# Fitting a minibinder to a Pontibacillus acetyltransferase

Let's begin with the surface our binder covers. It belongs to a GCN5 family acetyltransferase from Pontibacillus, and it consists mostly of strands, bordered by helices and loops, with nonpolar and charged side chains lying close together.

The target's sequence is: MIERLQNNLPDVAKEIIELQKRSYPIEARLLGVKKLPPMADTAEQIENTNEMFFGYREENRLLGVIGCEELREVNVLARLAVHPDYLQQGIASRLLEHLLEEVPLPLEVMTGRSNTPAIELYEKYGFHYEGDSVMTEEGIELVRLVKT

Our starting design, a helical minibinder of 77 residues, is: MSVSEIARRVFKDPESAEELFDYLMSQIEFYESLRRQGKPFDEERFRELRMVLRFVGYYSSNEKIRQKALKLARELR

A model of the two together, with the target as the first chain:
Amino acid sequence: MIERLQNNLPDVAKEIIELQKRSYPIEARLLGVKKLPPMADTAEQIENTNEMFFGYREENRLLGVIGCEELREVNVLARLAVHPDYLQQGIASRLLEHLLEEVPLPLEVMTGRSNTPAIELYEKYGFHYEGDSVMTEEGIELVRLVKT
Amino acid sequence: MSVSEIARRVFKDPESAEELFDYLMSQIEFYESLRRQGKPFDEERFRELRMVLRFVGYYSSNEKIRQKALKLARELR
Repeated sequence: MIERLQNNLPDVAKEIIELQKRSYPIEARLLGVKKLPPMADTAEQIENTNEMFFGYREENRLLGVIGCEELREVNVLARLAVHPDYLQQGIASRLLEHLLEEVPLPLEVMTGRSNTPAIELYEKYGFHYEGDSVMTEEGIELVRLVKT
Repeated sequence: MSVSEIARRVFKDPESAEELFDYLMSQIEFYESLRRQGKPFDEERFRELRMVLRFVGYYSSNEKIRQKALKLARELR
């Protein structure tokens, strides 16, 4: 069941943080790095952001989250995290489909080029590469995909 | 300095990253000033600078710079 999350509530913010703590280390390993910026998020930051969160719940457990931030010229898919024990069950696809129904275009996402599963998902839903890539100090090649 | 070079150096050179980020911010402010005055400007360069700002905001490991980039990206009109 997908729902808008009230991340301003401390218990909900804590659920998001706990899910991120389980999911982002796997993405970091895929990209060959020790850390990714969302791994440093705090519950207080989640409580106070204007980011729009949608969550996938099963039996009251938060198993996936997608976050979108509205900026001046573009909406940014800021995060997409799925509980590692529930991968390959279509949760990420359902979350992305829901986001695409709820927010206007254009929508952009940034990810590492070696994050093939994420890039394939985005391309399936009509996102395309746009602009030059950037190398981080950790050696990640960051790419930008946009749906217009 | 090209937009790609700015991005590359902000991400790869921690000793000069704050100076390069300040340069990025000053360039964005310059283009915003021209836009507000209705003066001509290089729209593609301005768009690319804003894209670099977002890359920094979501992916820089320098937390101080990252938070400044996010704040500016959220405040741009």

Every structure and every change in binding I describe is a computed prediction, with no measurement behind it. Swaps are always in the binder, and each mutant is built on and compared with the working design, meaning the best so far.

## The charged rim and the strand face

We start on helix 2, with glutamine in place of Glu32, which forms a salt bridge with target Arg72. Predicted affinity is essentially unchanged, so we keep the glutamate. Glutamine makes no lasting contact, which suggests that this bridge contributes little.

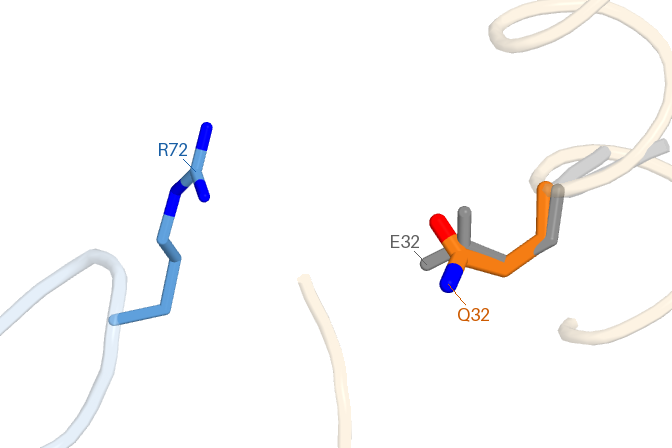
Glutamine in place of Glu32 near target Arg72, with the old side chain gray, the new one orange and target residues blue. Throughout, dashed lines are the polar contacts of just the one model drawn; the discussion ignores those that don't recur across predictions.

On helix 3, take isoleucine in place of Tyr59. The tyrosine rests against target Met110 and Leu142 and hydrogen bonds to the Met110 backbone. Predicted affinity falls steeply. No reliable bound arrangement emerges, so I can only infer that a short, branched side chain cannot cover what the ring does.

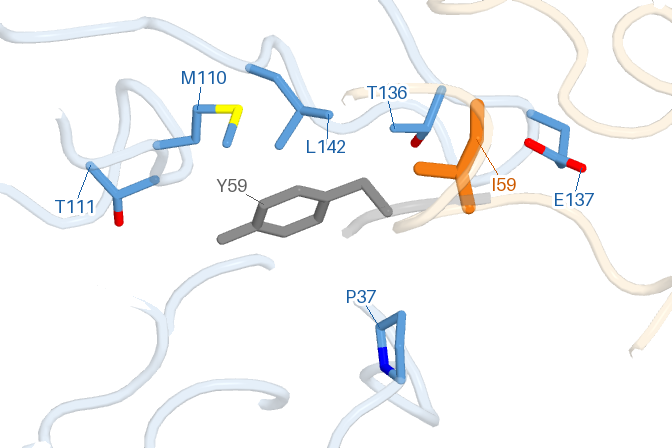
Isoleucine in place of Tyr59, overlaid on the earlier pose, with target Met110, Thr111 and Leu142.

On the same helix comes leucine in place of Arg54. This arginine lies across target Leu71, Val74, Glu108 and Met110 and pairs with target Glu73 and Glu108, though the target's positive Arg144 is close by. The predicted effect is strongly negative, and the binder's position becomes uncertain. Leucine offers nonpolar surface, but it probably misses arginine's reach and charge.

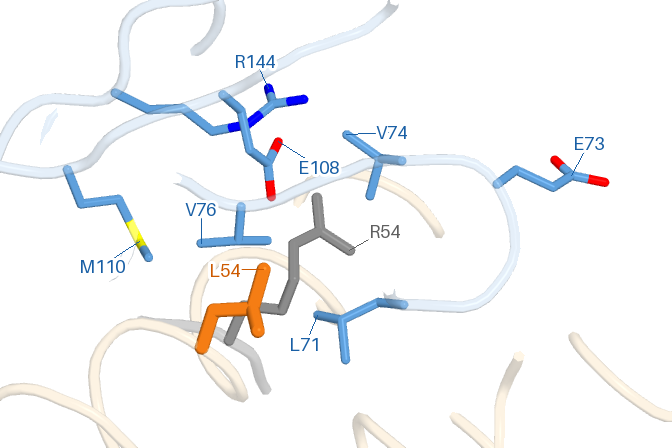
Leucine in place of Arg54, with target Leu71, Glu73, Glu108 and Arg144.

## The edge around target Glu137

Now consider histidine in place of Phe11, on helix 1. The phenyl ring touches target Val134 and Thr136, while its backbone hydrogen bonds to that of target Glu137. This mutant is far inferior by the score and has no dependable placement. A more polar ring may be a poor partner for the valine.

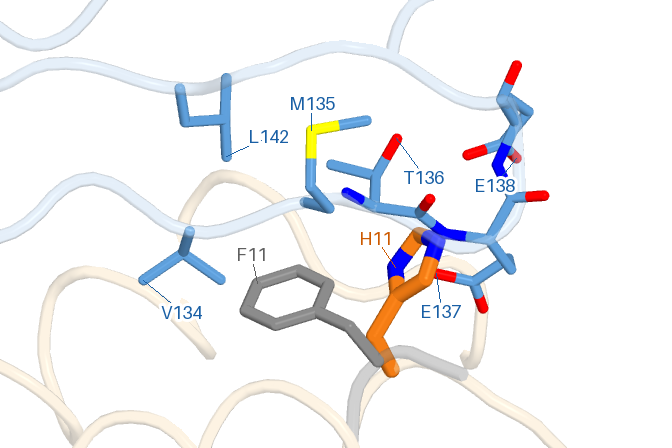
Histidine in place of Phe11, overlaid on the earlier pose, with target Val134, Thr136 and Glu137.

Another mutant has tyrosine in place of that same Phe11, plus threonine in place of Ser61, a loop residue that hydrogen bonds to target Glu137. Predicted affinity falls. The modelled complex is too uncertain to interpret, and either the ring's added hydroxyl or the loop's added methyl could be responsible.

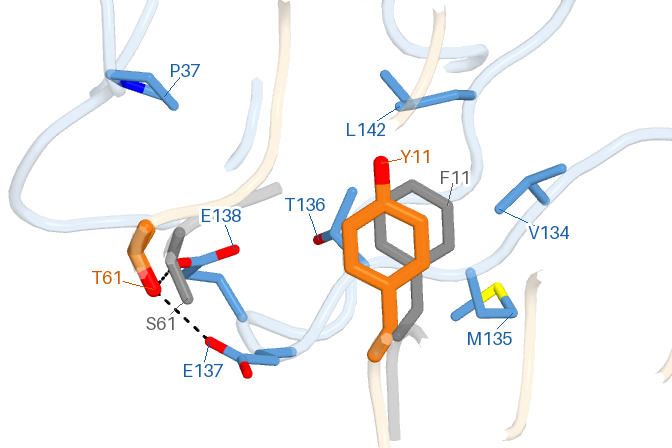
Tyrosine in place of Phe11 and threonine in place of Ser61, with target Val134, Thr136 and Glu137.

Next we pair lysine in place of Ser61 with asparagine in place of Glu63, a helix 4 residue that only grazes target Gln45. The predicted effect is negative, again without a trustworthy structure. Losing the serine's bond to target Glu137 might matter, but we cannot separate the swaps.

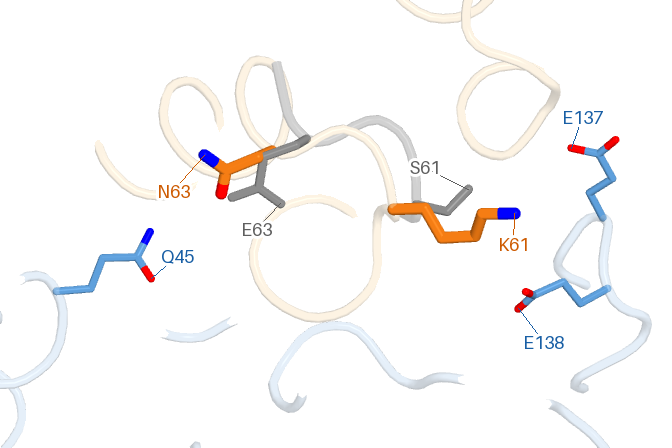
Lysine in place of Ser61 and asparagine in place of Glu63, with target Gln45, Glu137 and Glu138.

## The surface around target Met110

Back on helix 3, we put lysine in place of Arg50 and methionine in place of Tyr58. The arginine pairs with target Glu73, near the like charge of target Arg72. The tyrosine covers target Val76, Ala78 and Met110 and hydrogen bonds to target Glu69. Predicted affinity falls sharply, leaving no clear binding mode. Since lysine keeps the charge, I suspect the lost ring and hydroxyl, though neither swap is isolated.

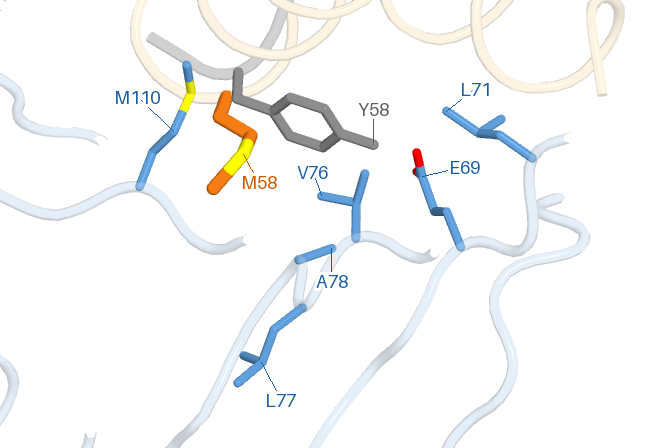
Methionine in place of Tyr58, with target Glu69, Val76, Ala78 and Met110.

A broader mutant has proline in place of Arg35, asparagine in place of Tyr58, and glutamate in place of both Ser61 and Ala73. We have just met the tyrosine's and serine's partners; Arg35 sits near target Arg72, and Ala73 brushes target Leu71. The predicted effect is large and negative, and the complex is unresolved. Proline may disrupt helix 2, asparagine lacks the ring, and the new Glu61 may repel target Glu137.

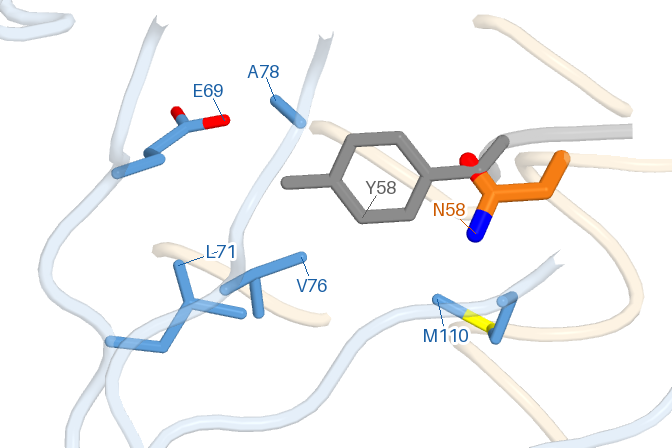
Asparagine in place of Tyr58, overlaid on the earlier pose, with target Glu69, Val76 and Met110.

What about tryptophan in place of Arg54, the partner of target Glu73 and Glu108? By the score it is far inferior, and the binder cannot be placed with confidence. Bulk apparently does not substitute for a flexible chain with a positive tip.

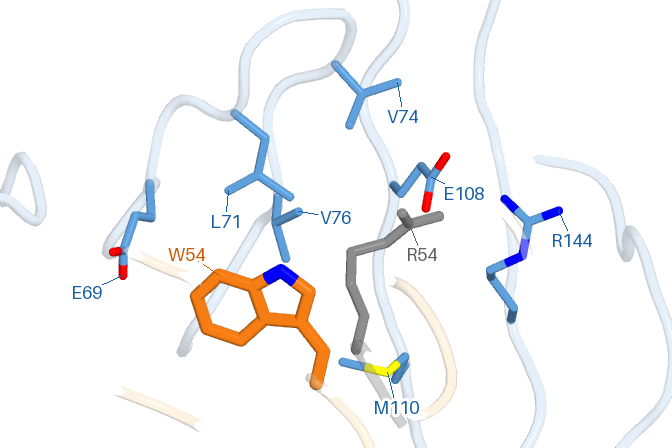
Tryptophan in place of Arg54, with target Leu71, Val74, Glu108 and Met110.

Then try tryptophan in place of Tyr59, the ring against target Met110 and Leu142. Predicted affinity rises greatly, and this becomes the working design. The hydrogen bond disappears, but the indole keeps both packing partners and reaches target Leu31, Leu36 and Thr111. Binder Arg35 also moves clear of target Arg72. Recalling the isoleucine, I infer that this hydrophobic patch rewards a broad aromatic surface.

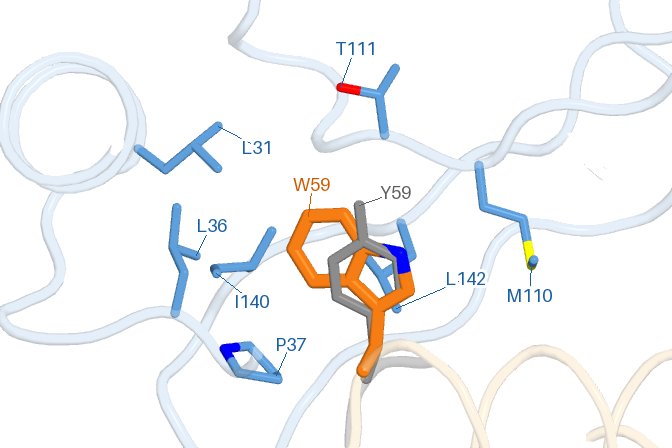
Tryptophan in place of Tyr59, with target Leu31, Leu36, Met110 and Leu142.

Next door we put arginine in place of Tyr58, whose target partners are Glu69, Val76, Ala78 and Met110. Predicted affinity falls a long way. Arginine touches target Ala78 and hydrogen bonds to its backbone, but gives up the other partners. Tyrosine seems to suit this spot by covering nonpolar surface while offering a hydroxyl to the neighboring acid.

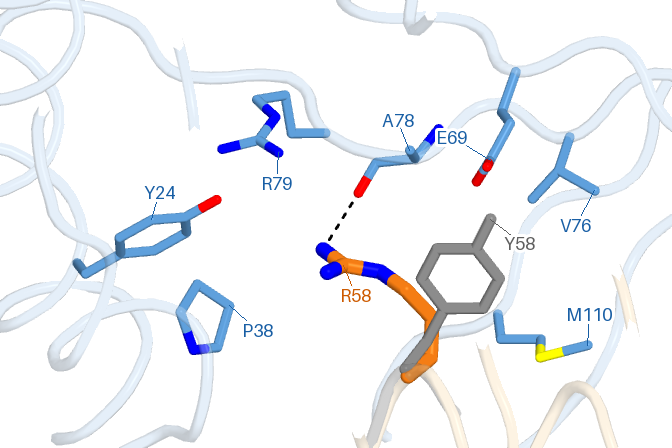
Arginine in place of Tyr58, with target Glu69, Val76, Ala78 and Met110.

Now we combine asparagine in place of Phe11, alanine in place of Arg54, leucine in place of Phe55 and serine in place of Glu63. Phe55, on helix 3, nestles against target Met110, Val134, Leu142 and Val143. Phe11 still covers target Val134, Arg54 holds its salt bridges, and Glu63 skims target Gln45. The predicted effect is strongly negative, with no credible complex. Trimming several interface side chains together probably removes too much contact.

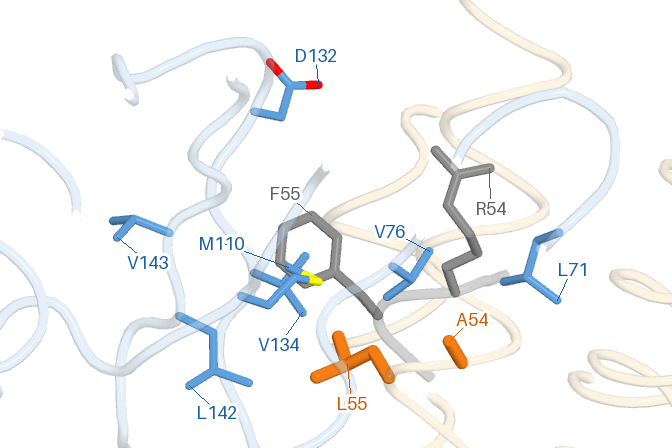
Alanine in place of Arg54 and leucine in place of Phe55, with target Leu71, Met110, Val134 and Leu142.

## Around target Arg72 and Arg144

Here we have alanine in place of Lys12, which hardly reaches target Glu137 from helix 1, and leucine in place of Arg50, which pairs with target Glu73. This mutant is superior by the score, so both swaps join the working design. Ala12 remains peripheral, while Leu50 leans on target Arg72. Binder Phe11, Pro14 and Glu32 pick up target Leu142, Glu137 and Arg72 respectively, and Arg54 loses its bridge to target Glu73. Less positive charge near the target's arginine may help, but neither swap can claim the credit alone.

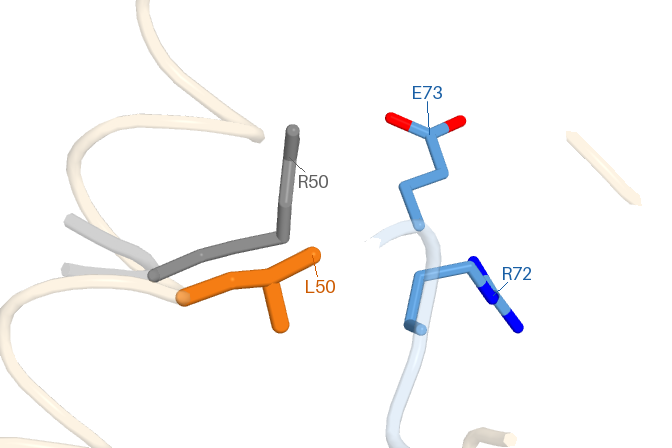
Leucine in place of Arg50, with target Arg72 and Glu73.

One step along helix 3 comes isoleucine in place of Met51, which lies against target Arg144. Predicted affinity rises, and we carry the swap forward. Isoleucine keeps the same partner, binder Phe55 regains target Val143, and binder Leu50 leaves target Arg72. The contacts offer no clear explanation, though a stiffer side chain may pack more readily.

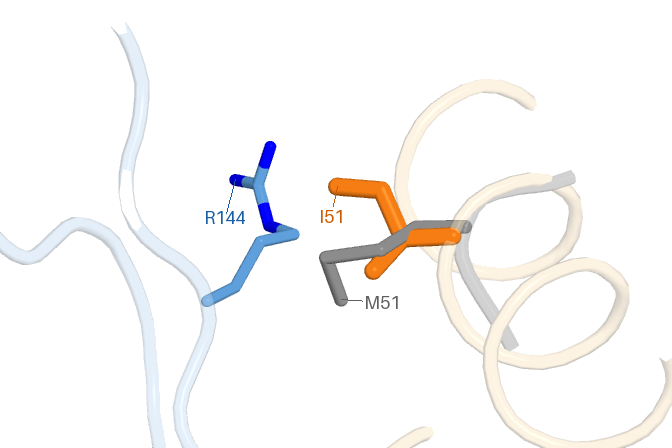
Isoleucine in place of Met51, beside target Arg144.

On helix 4, consider lysine in place of Arg74, which touches target Glu69 and forms a salt bridge with it. The predicted effect is negative. Lysine preserves both interactions, yet binder Ala73 and Arg77 lose contact with target Leu71. Perhaps arginine's longer reach helps seat this end of the binder.

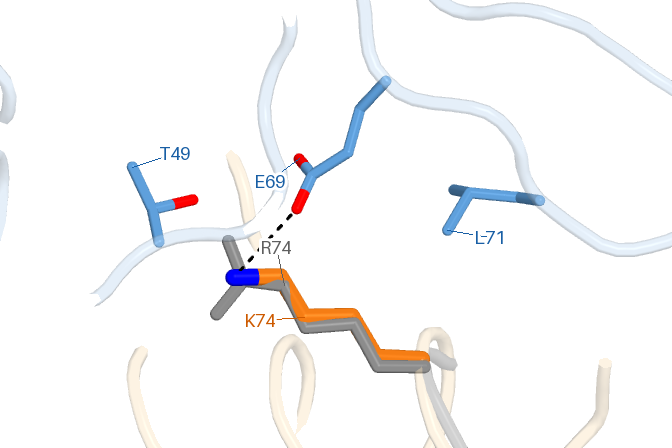
Lysine in place of Arg74, with target Thr49, Glu69 and Leu71.

## Across the strands and their flanking loops

This mutant has leucine in place of Phe11, lysine in place of Phe55, leucine in place of Ala73 and isoleucine in place of Leu76. Both phenylalanines sit on the patch containing target Val134 and Leu142. Ala73, on helix 4, touches target Leu71, and the backbone of Leu76, in the tail, hydrogen bonds to target Arg72. The predicted effect is positive, and the whole set enters the working design.

Leu11 keeps target Val134 and the backbone bond to target Glu137. Lys55 lies along target Met110 and Leu142 and hydrogen bonds to the backbone of target Asp132, plausibly using both its nonpolar stem and its polar tip. Leu73 meets target Leu71, and Ile76 rests on target Arg72, which now bonds to the backbone of binder Arg77 and releases binder Glu32. Binder Ser61 also regains its bond to target Glu137. We cannot tell which swap drives the gain.

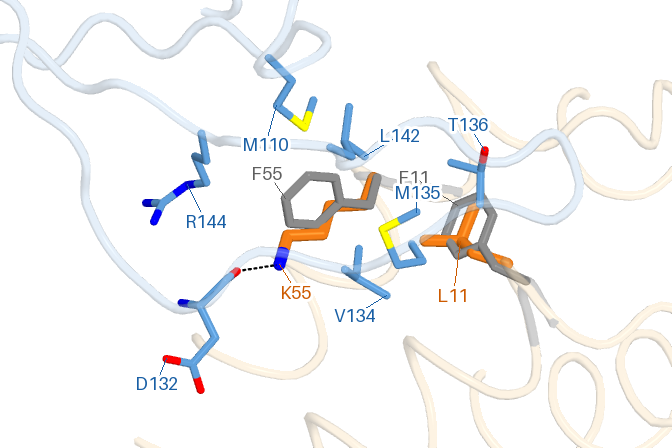
Lysine in place of Phe55 and leucine in place of Phe11, with target Met110, Asp132, Val134 and Leu142.

In the loop after helix 3, we put tyrosine in place of Ser60, which scarcely meets target Pro37. Predicted affinity falls. The ring only brushes target Pro37 and Glu137, while binder Lys55 and Arg77 lose their bonds to target Asp132 and Arg72. The added bulk may shift the binder without finding a useful surface.

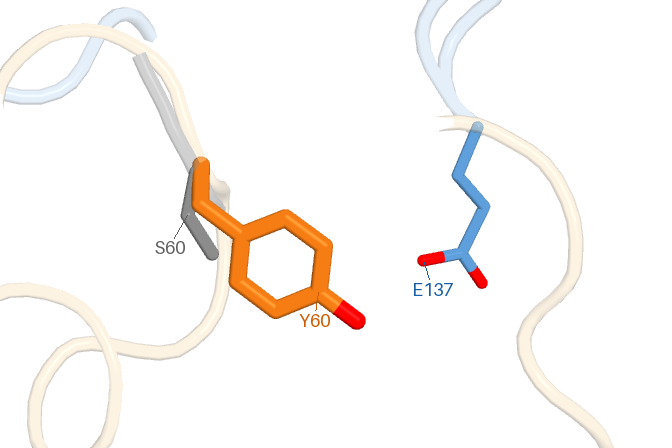
Tyrosine in place of Ser60, near target Glu137.

Now take isoleucine in place of Arg54, which at this stage lies on target Leu71 and Val74 and pairs with target Glu108. The mutant is inferior by the score. Isoleucine touches target Glu69 and Val76 instead. Binder Glu32, Phe46 and Arg47 gain contacts around target Arg72 and Val74, but binder Ile51, Lys55 and Tyr58 lose their links to target Arg144, Asp132 and Val76 respectively. Arginine's salt bridge likely helps keep helix 3 aligned.

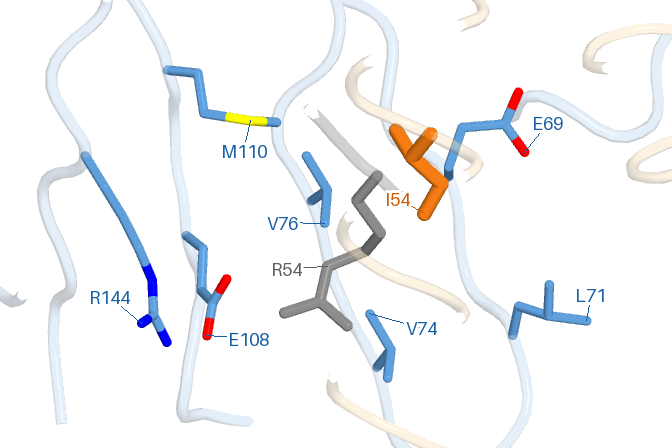
Isoleucine in place of Arg54, with target Glu69, Val76, Glu108 and Arg144.

## The whole interface

The best design in the series is: MSVSEIARRVLADPESAEELFDYLMSQIEFYESLRRQGKPFDEERFRELLIVLRKVGYWSSNEKIRQKALKLLREIR

It carries Leu11, Ala12, Leu50, Ile51, Lys55, Trp59, Leu73 and Ile76. Its predicted affinity is far above the starting design's, and its interface is modelled with confidence.

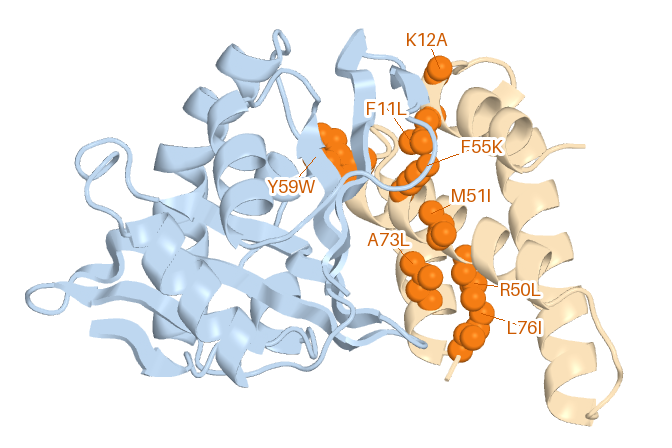
The final complex, with the target pale blue, the binder pale orange and side chains that differ from the start as orange spheres.

So what does this target want? The predictions favor an interface carried by binder helix 3. That means tryptophan at 59 to span the hydrophobic patch, tyrosine at 58 to cover the strands and bond to target Glu69, and arginine at 54 to reach target Glu108. Isoleucine is favored over methionine at 51, and lysine can serve at 55, at least with its companion swaps.

Around that center, the predictions favor a nonpolar residue at 11, arginine at 74 and, more tentatively, serine at 61 and an uncharged residue at 50. They advise against a polar side chain at 11, a bulky ring at 60, an uncharged replacement at 54, and giving up the aromatic ring at either 58 or 59.